Designing a minibinder against an Actinomycetes integrase

The target, an integrase from Actinomycetes or one domain of it: MCPGSGVKAHRLAGLLLLLYAQWPAAISRLTVDHIEETGGAVRIHLGAVPVELPAPVAELALQQVAIRRSHAVLGRTDARWLFPGGQPGRPISAWAMGERLRKLGIRLTEARSTALFQLATELPAAVLARTLGIDITVAVKWQRAAAGDWGTYAADVSRRLSSQD

The starting binder, 82 residues long: MSFNLDESEVEEFARKNGLEVEITESSDGSSITVRFRDKDGNVIDVHLPSSVIRQYRKSGIDVADAVIVMAHILKRLARLAR

A model of the two together, with the target as the first chain:
């Protein structure tokens, strides 16, 4: 076992938060069946409508699925989960997932809020809800926040964080 | 060198996909924007605050790859809105 291999194995989870705005709780609940390979494309089921993964993310997803399926052949009871935990048959907990991402250097709330703002700037709330599994009321709130430009958002957040610290 | 973005990698991606790209830094140096424009004039902006770039680097994520992936995500999800 190599600790550095553990860091590389968590890169997929990091990308799901940083690029797809997924909370650790949602990431921890993913199964191998949420990753679908059909017609030469790899898709992930985060909401009602699957999302095609670009090649670099798709490669990581397929690698993780292959590892978990090899564990299934060996009879491991947790093999359905994309990210295993410490308890037999259970996935990684949301807490443990969050801790892994923080150890990678990710500031969870800031990173997800930035990803949401980026996505909401370009996409309707209904699309965010259907594809990313984001609650529609949350998506609408971020859509309204994104109606301002990026510079205004960044300045407002920076000012408020400084005053609370 | 606060952002450490491999601009040539982003520009090569844009060229291969028939996209124009413009990379600009905010006046205070705290962020960059990578703007992709297709031949029809459609624009996608990827915004990278310095704090997020640092998080990519710490997590082992190549910043140019992250920009390229985000552009793909935005383009593909926008098509589902139709």
């Amino acid at each position: 076992m190599c600790p550095g291999s553990g860091v590389k194995a968590h890169r997929l989870a990091g990308l799901l938060l940083l690029l797809y705005a997924q909370w650790p709780a949602a990431i921890s609940r993913l199964t191998v069946d949420h990753i679908e390979e059909t017609g030469g494309a790899v898709r992930i089921h985060l909401g009602a409508v699957p999302v095609e993964l670009p090649a670099p993310v798709a490669e990581l997803a397929l690698q993780q699925v292959a590892i978990r399926r090899s564990h299934a052949v060996l009879g491991r009871t947790d093999a359905r989960w994309l990210f295993p935990g410490g308890q037999p048959g259970r996935p990684i907990s949301a807490w443990a997932m969050g801790e892994r991402l923080r150890k990678l250097g990710i500031r969870l709330t800031e990173a997800r809020s930035t990803a949401l703002f980026q996505l909401a700037t370009e996409l309707p709330a209904a699309v965010l809800a259907r594809t990313l599994g984001i609650d529609i009321t949350v998506a609408v709130k971020w859509q309204r926040a994104a109606a301002g430009d990026w510079g205004t958002y960044a300045a407002d957040v920076s000012r408020r964080l400084s005053s609370q610290d | 060198m606060s952002f450490n973005l491999d601009e040539s990698e982003v520009e090569e991606f844009a060229r291969k996909n028939g996209l124009e790209v413009e990379i600009t830094e905010s006046s205070d140096g705290s962020s960059i924007t990578v703007r992709f424009r297709d031949k029809d004039g459609n624009v996608i902006d990827v915004h990278l605050p310095s704090s997020v770039i640092r998080q990519y680097r710490k997590s082992g994520i190549d910043v140019a790859d992250a920009v390229i992936v985000m552009a793909h995500i935005l383009k593909r999800l926008a098509r589902l809105a139709r």

The site combines a hydrophobic surface, including target Leu15, Leu18, Leu19, Pro54 and Leu123, with polar residues such as Glu110, Gln118 and Glu122. The binder meets it with strand 3, helices 2 and 3, and the loop between those helices. All structures and binding effects described here are computed, not measured. Each variant is built on the current lead, initially the starting binder, and compared with it.

Variant 1. Tighter or looser binding after changing glutamine 55 to lysine? Result: Far looser, by prediction. In helix 2, Gln55 rests against target Ile106 and Arg107 and hydrogen-bonds to the Arg107 backbone. With lysine, no reliable complex emerges, perhaps because a positive charge is unwelcome beside that arginine.

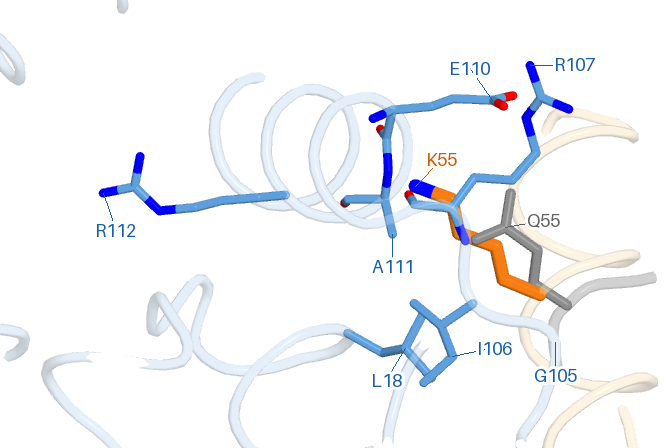
Glutamine 55 to lysine, overlaid on the earlier pose, with the old side chain gray, the new one orange, and target residues including Ile106 and Arg107 blue. In every panel, a dashed line is a polar contact in that particular model; some don't hold up in repeat predictions, and the text doesn't count them.

Variant 2. How would tyrosine 56 to glutamate change the binder's engagement with the target? Result: It greatly weakens predicted engagement. Tyr56, also in helix 2, lies against target Leu18, whereas the glutamate variant cannot be placed with confidence. A carboxylate probably suits this hydrophobic spot poorly.

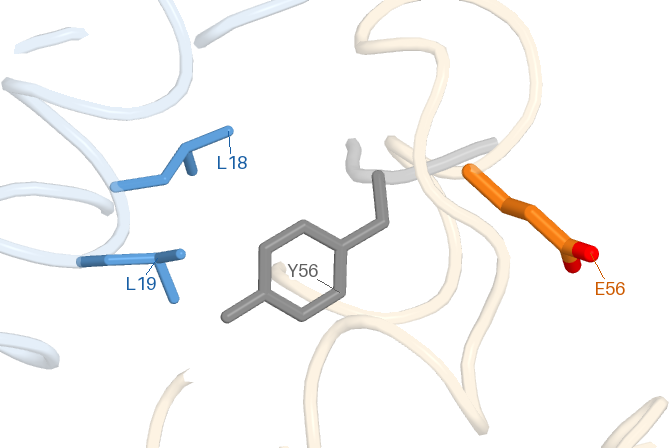
Tyrosine 56 to glutamate, overlaid on the earlier pose beside target Leu18 and Leu19.

Variant 3. Should serine 59 to alanine with alanine 78 to arginine be considered a gain-of-binding variant? Result: Yes, it gains predicted binding and becomes the current lead. In helix 2, Ala59 keeps the backbone hydrogen bond to target Leu104 but gives up serine's packing against Leu104 and Ile106. In helix 3, where alanine only grazes target Leu123, Arg78 leans on it and forms a salt bridge with Glu122. Either change could be responsible.

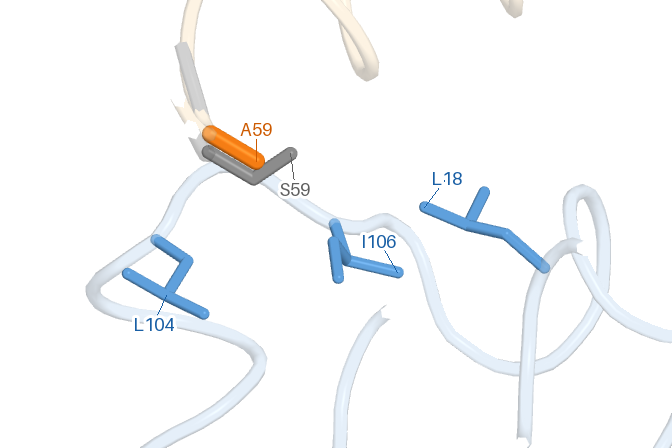
Serine 59 to alanine, near target Leu104 and Ile106.

Variant 4. Does leucine 48 to lysine with methionine 70 to isoleucine bring a gain of affinity? Result: No, computed affinity is about the same, and neither change is kept. Position 48 in strand 3 only skims the target with either side chain. In helix 3, Ile70 preserves methionine's contacts with target Leu19 and Gln118, which may explain the tolerance.

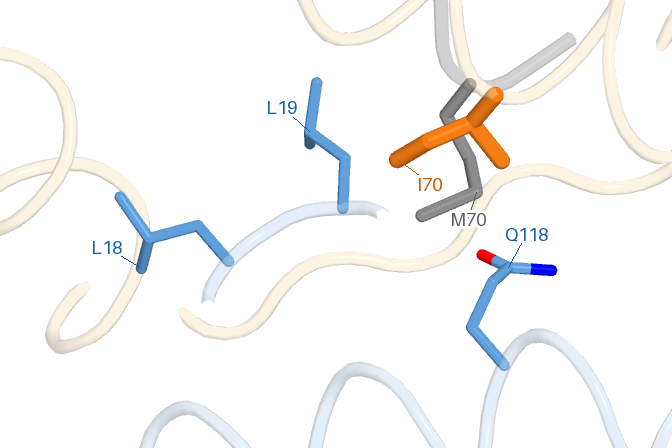
Methionine 70 to isoleucine, near target Leu19 and Gln118.

Variant 5. Is methionine 70 to phenylalanine likely to hurt the interaction? Result: Yes, it is predicted to hurt. The ring adds target Ala115 and Leu119 to methionine's contacts, but binder Ala59 loses its hydrogen bond to target Leu104. The extra bulk may shift how the binder sits.

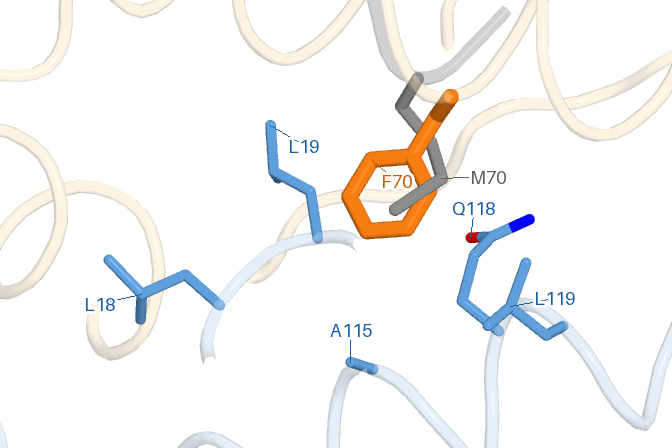
Methionine 70 to phenylalanine, among target Leu19, Ala115, Gln118 and Leu119.

Variant 6. Tighter or looser after valine 46 to isoleucine and tyrosine 56 to histidine? Result: Much looser in the model. Position 46 in strand 3 still just brushes target Gln118, and His56 retains tyrosine's contact with Leu18. Binder Met70 loses its packing against Gln118, but the contacts hardly explain so large a drop.

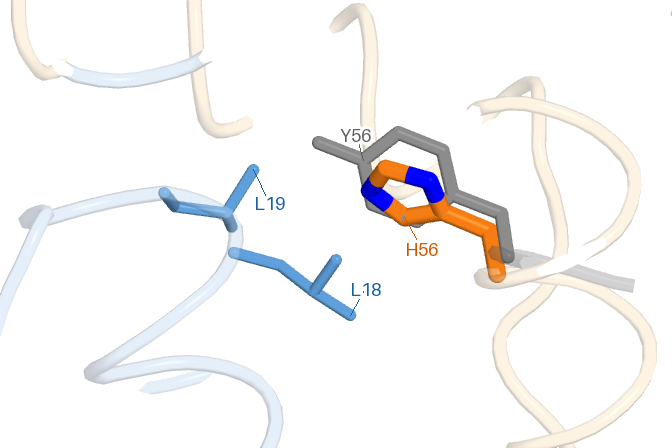
Tyrosine 56 to histidine, beside target Leu18 and Leu19.

Variant 7. How would leucine 77 to isoleucine alter engagement? Result: It sharply weakens modelled engagement. Leu77 in helix 3 touches target Val51, Leu123 and Thr131. Isoleucine misses Thr131, and binder Ala81 loses target Pro124. Branching next to the backbone may fit this helical position less well.

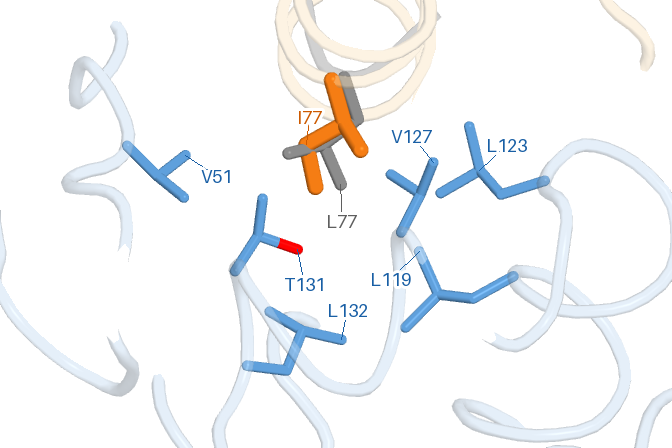
Leucine 77 to isoleucine, among target Val51, Leu123 and Thr131.

Variant 8. Does leucine 77 to phenylalanine with arginine 78 to phenylalanine count as a gain-of-binding variant? Result: No, predicted binding falls steeply. In place of the Leu77 packing and the Arg78 salt bridge, there is no trustworthy bound arrangement. Two adjacent rings may crowd the surface around target Leu123.

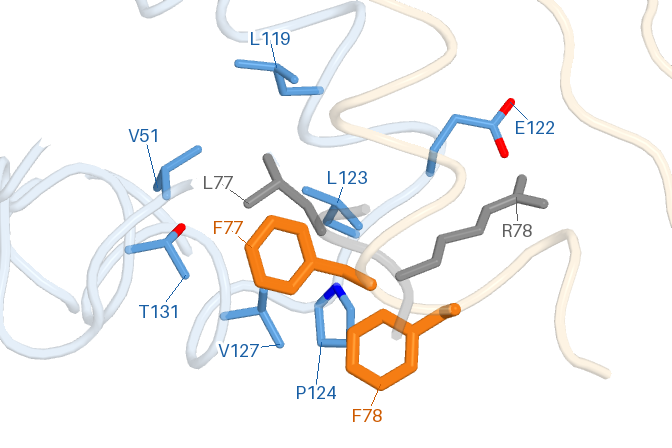
Leucine 77 and arginine 78 each to phenylalanine, near target Val51, Glu122 and Leu123.

Variant 9. Is isoleucine 61 to glutamate with arginine 78 to asparagine a gain-of-affinity pair? Result: No, it greatly reduces expected affinity. In the loop, Glu61 keeps contact with target Arg11 and Leu15 and adds a salt bridge to Arg11, while Asn78 loses the bridge to Glu122. Placing a charge against Leu15 may cost more than the new bridge repays, though the two changes are not separated.

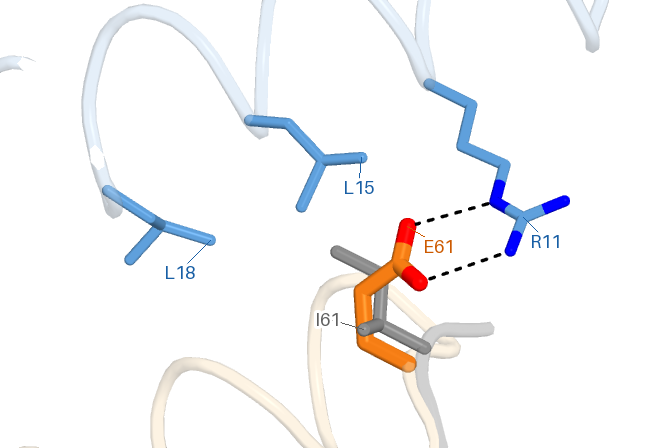
Isoleucine 61 to glutamate, near target Arg11 and Leu15.

Variant 10. Are aspartate 45 to isoleucine and tyrosine 56 to histidine likely to hurt the interaction? Result: Yes, the prediction is far worse. In strand 3, Ile45 keeps aspartate's backbone hydrogen bond to target Gln118 but loses the one to Glu122, along with the charge repulsion there. His56 still meets target Leu18. Its presence in two large losses casts suspicion on this smaller, more polar ring, without isolating it.

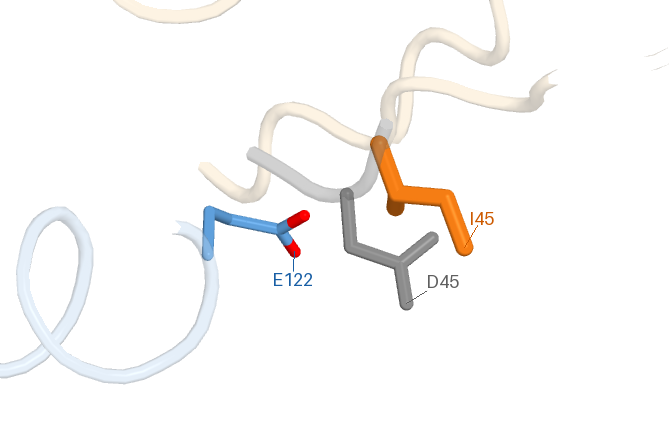
Aspartate 45 to isoleucine, beside target Glu122.

Variant 11. Tighter or looser after aspartate 45 to threonine and isoleucine 73 to valine? Result: Far looser, as computed. Asp45 bonds through its backbone to target Gln118 and Glu122, and Ile73 in helix 3 nestles against Leu19, Tyr20 and Pro54. The variant yields no dependable complex, so the cause remains unclear.

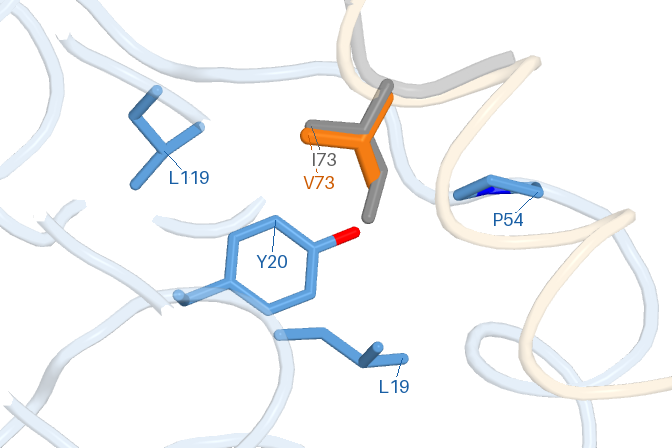
Isoleucine 73 to valine, among target Leu19, Tyr20 and Pro54.

Variant 12. How would glutamine 55 to glycine with leucine 74 to valine change engagement? Result: It weakens predicted engagement. Gly55 loses the hydrogen bonds to target Arg107 and Glu110. In helix 3, the shorter Val74 keeps contact with target Glu122 but no longer reaches Leu119. Both losses plausibly contribute.

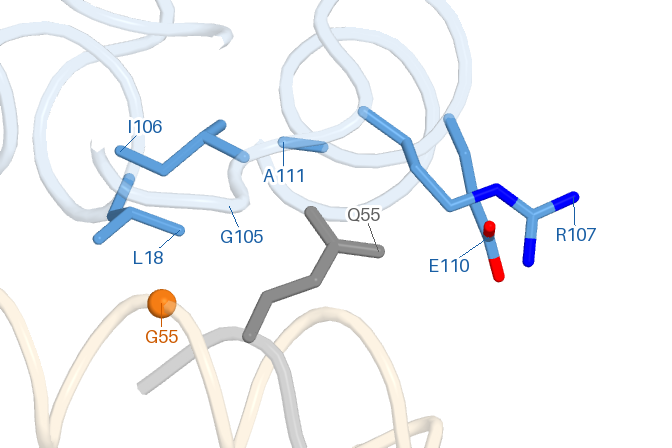
Glutamine 55 to glycine, near target Ile106, Arg107 and Glu110.

Variant 13. Should aspartate 45 to arginine with isoleucine 73 to threonine be considered a gain-of-binding variant? Result: Yes, modelled binding improves, and both changes join the current lead. Arg45 turns a repulsion with target Glu122 into a salt bridge and keeps the backbone bond to Gln118. Thr73 gives up packing against target Leu19 and Pro54 but hydrogen-bonds to Tyr20. Better polar pairing at either position could account for the gain.

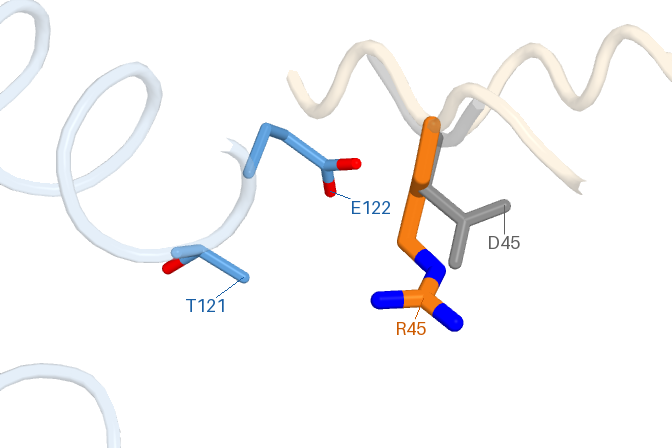
Aspartate 45 to arginine, beside target Thr121 and Glu122.

Variant 14. Does aspartate 65 to arginine with leucine 77 to methionine raise affinity? Result: No, predicted affinity is essentially unchanged, and the current lead stays. Position 65 in helix 3 goes from grazing target Pro56 to having no consistent contact. Flexible Met77 meets target Leu123 and Thr131 as leucine does, apparently filling the same role.

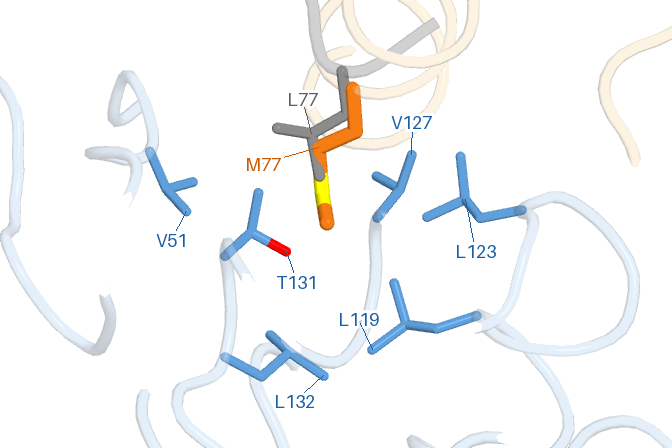
Leucine 77 to methionine, near target Leu123 and Thr131.

Variant 15. Would isoleucine 44 to threonine with arginine 78 to tyrosine hurt the interaction? Result: Yes, it is expected to hurt badly. Position 44 in strand 3 remains in faint contact with target Glu122, while Tyr78 trades the salt bridge for packing against Leu123. The ring may fit poorly, or threonine may unsettle the binder's fold; the contacts cannot decide.

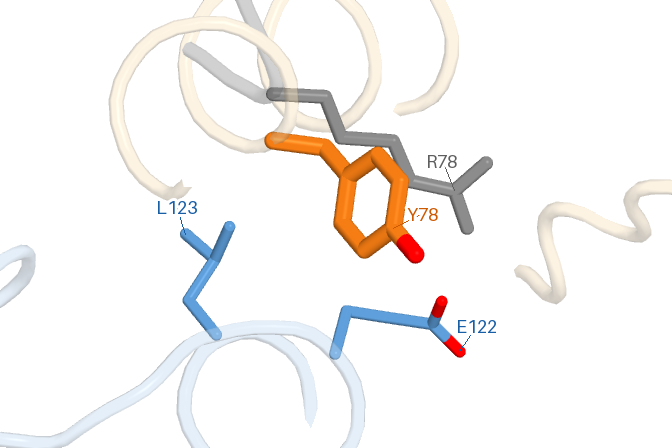
Arginine 78 to tyrosine, beside target Glu122 and Leu123.

Variant 16. Tighter or looser after isoleucine 61 to leucine? Result: Tighter by prediction, making this the current lead. Leu61 stays against target Leu15 and exchanges Arg11 for Pro56. Binder Tyr56 gains contact with Leu15 and a hydrogen bond to the Leu18 backbone, although Ala59 loses its bond to target Leu104. Leucine's shape seems to seat the loop and helix 2 better on the hydrophobic surface.

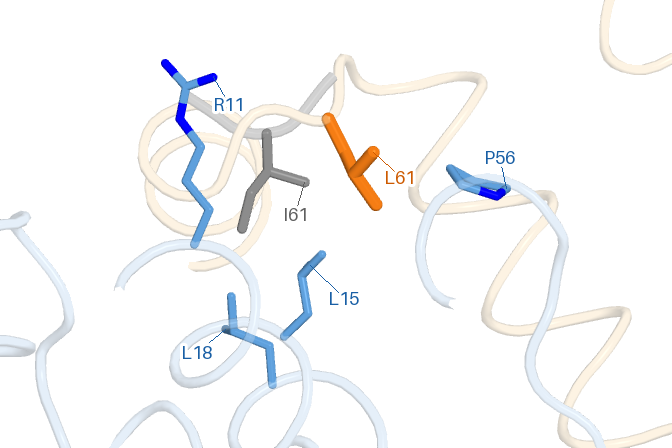
Isoleucine 61 to leucine, among target Arg11, Leu15 and Pro56.

Variant 17. How would arginine 78 to alanine change engagement? Result: It leaves computed engagement about the same, and Arg78 is retained. Alanine loses the salt bridge to target Glu122 and scarcely reaches Leu123. That bridge therefore seems dispensable here, so its loss alone may not explain the earlier setbacks involving position 78.

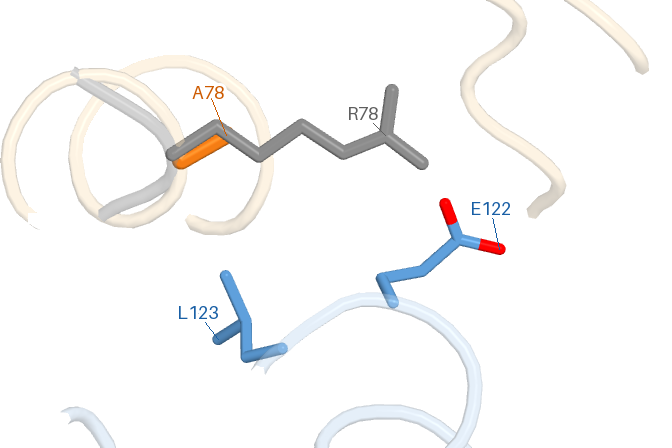
Arginine 78 to alanine, beside target Glu122 and Leu123.

The best design overall is variant 16, which carries Arg45, Ala59, Leu61, Thr73 and Arg78. Its interface is confidently modelled, and it is predicted to bind far better than the start.

Its sequence: MSFNLDESEVEEFARKNGLEVEITESSDGSSITVRFRDKDGNVIRVHLPSSVIRQYRKAGLDVADAVIVMAHTLKRLRRLAR

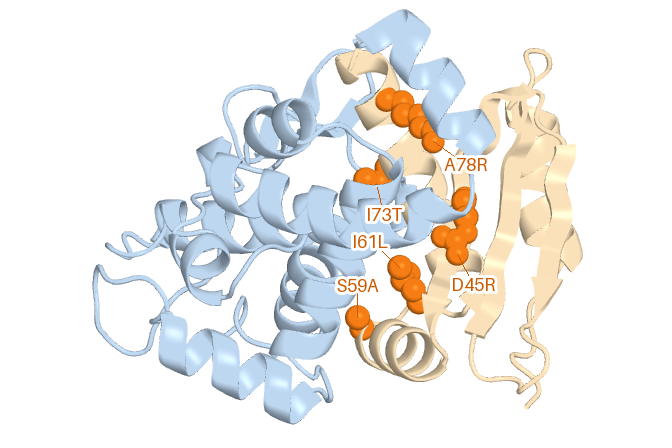
The final complex, with the target pale blue, the binder pale orange, and side chains that differ from the start as orange spheres.

The predictions favor a binder that covers this target's hydrophobic surface with well-fitting side chains: tyrosine at 56 against target Leu15 and Leu18, leucine at 61 against Leu15 and Pro56, methionine or perhaps isoleucine at 70 against Leu19, leucine at 74 against Leu119, and leucine or methionine at 77 against Leu123 and Thr131.

Around that surface, they favor glutamine at 55 for hydrogen bonds to target Arg107 and Glu110, and backbone bonds from binder positions 45 and 47 to Gln118. Arg45 and Thr73 help as a pair, although their new salt bridge and hydrogen bond do not persist in the final model. Position 78 accepts arginine or alanine.

The predictions argue against lysine at 55, glutamate at 56, phenylalanine at 70 and isoleucine at 77. Paired changes also cast doubt on histidine at 56, glutamate at 61 and aromatic rings at 78. Fit appears to matter more than simply adding contacts or salt bridges.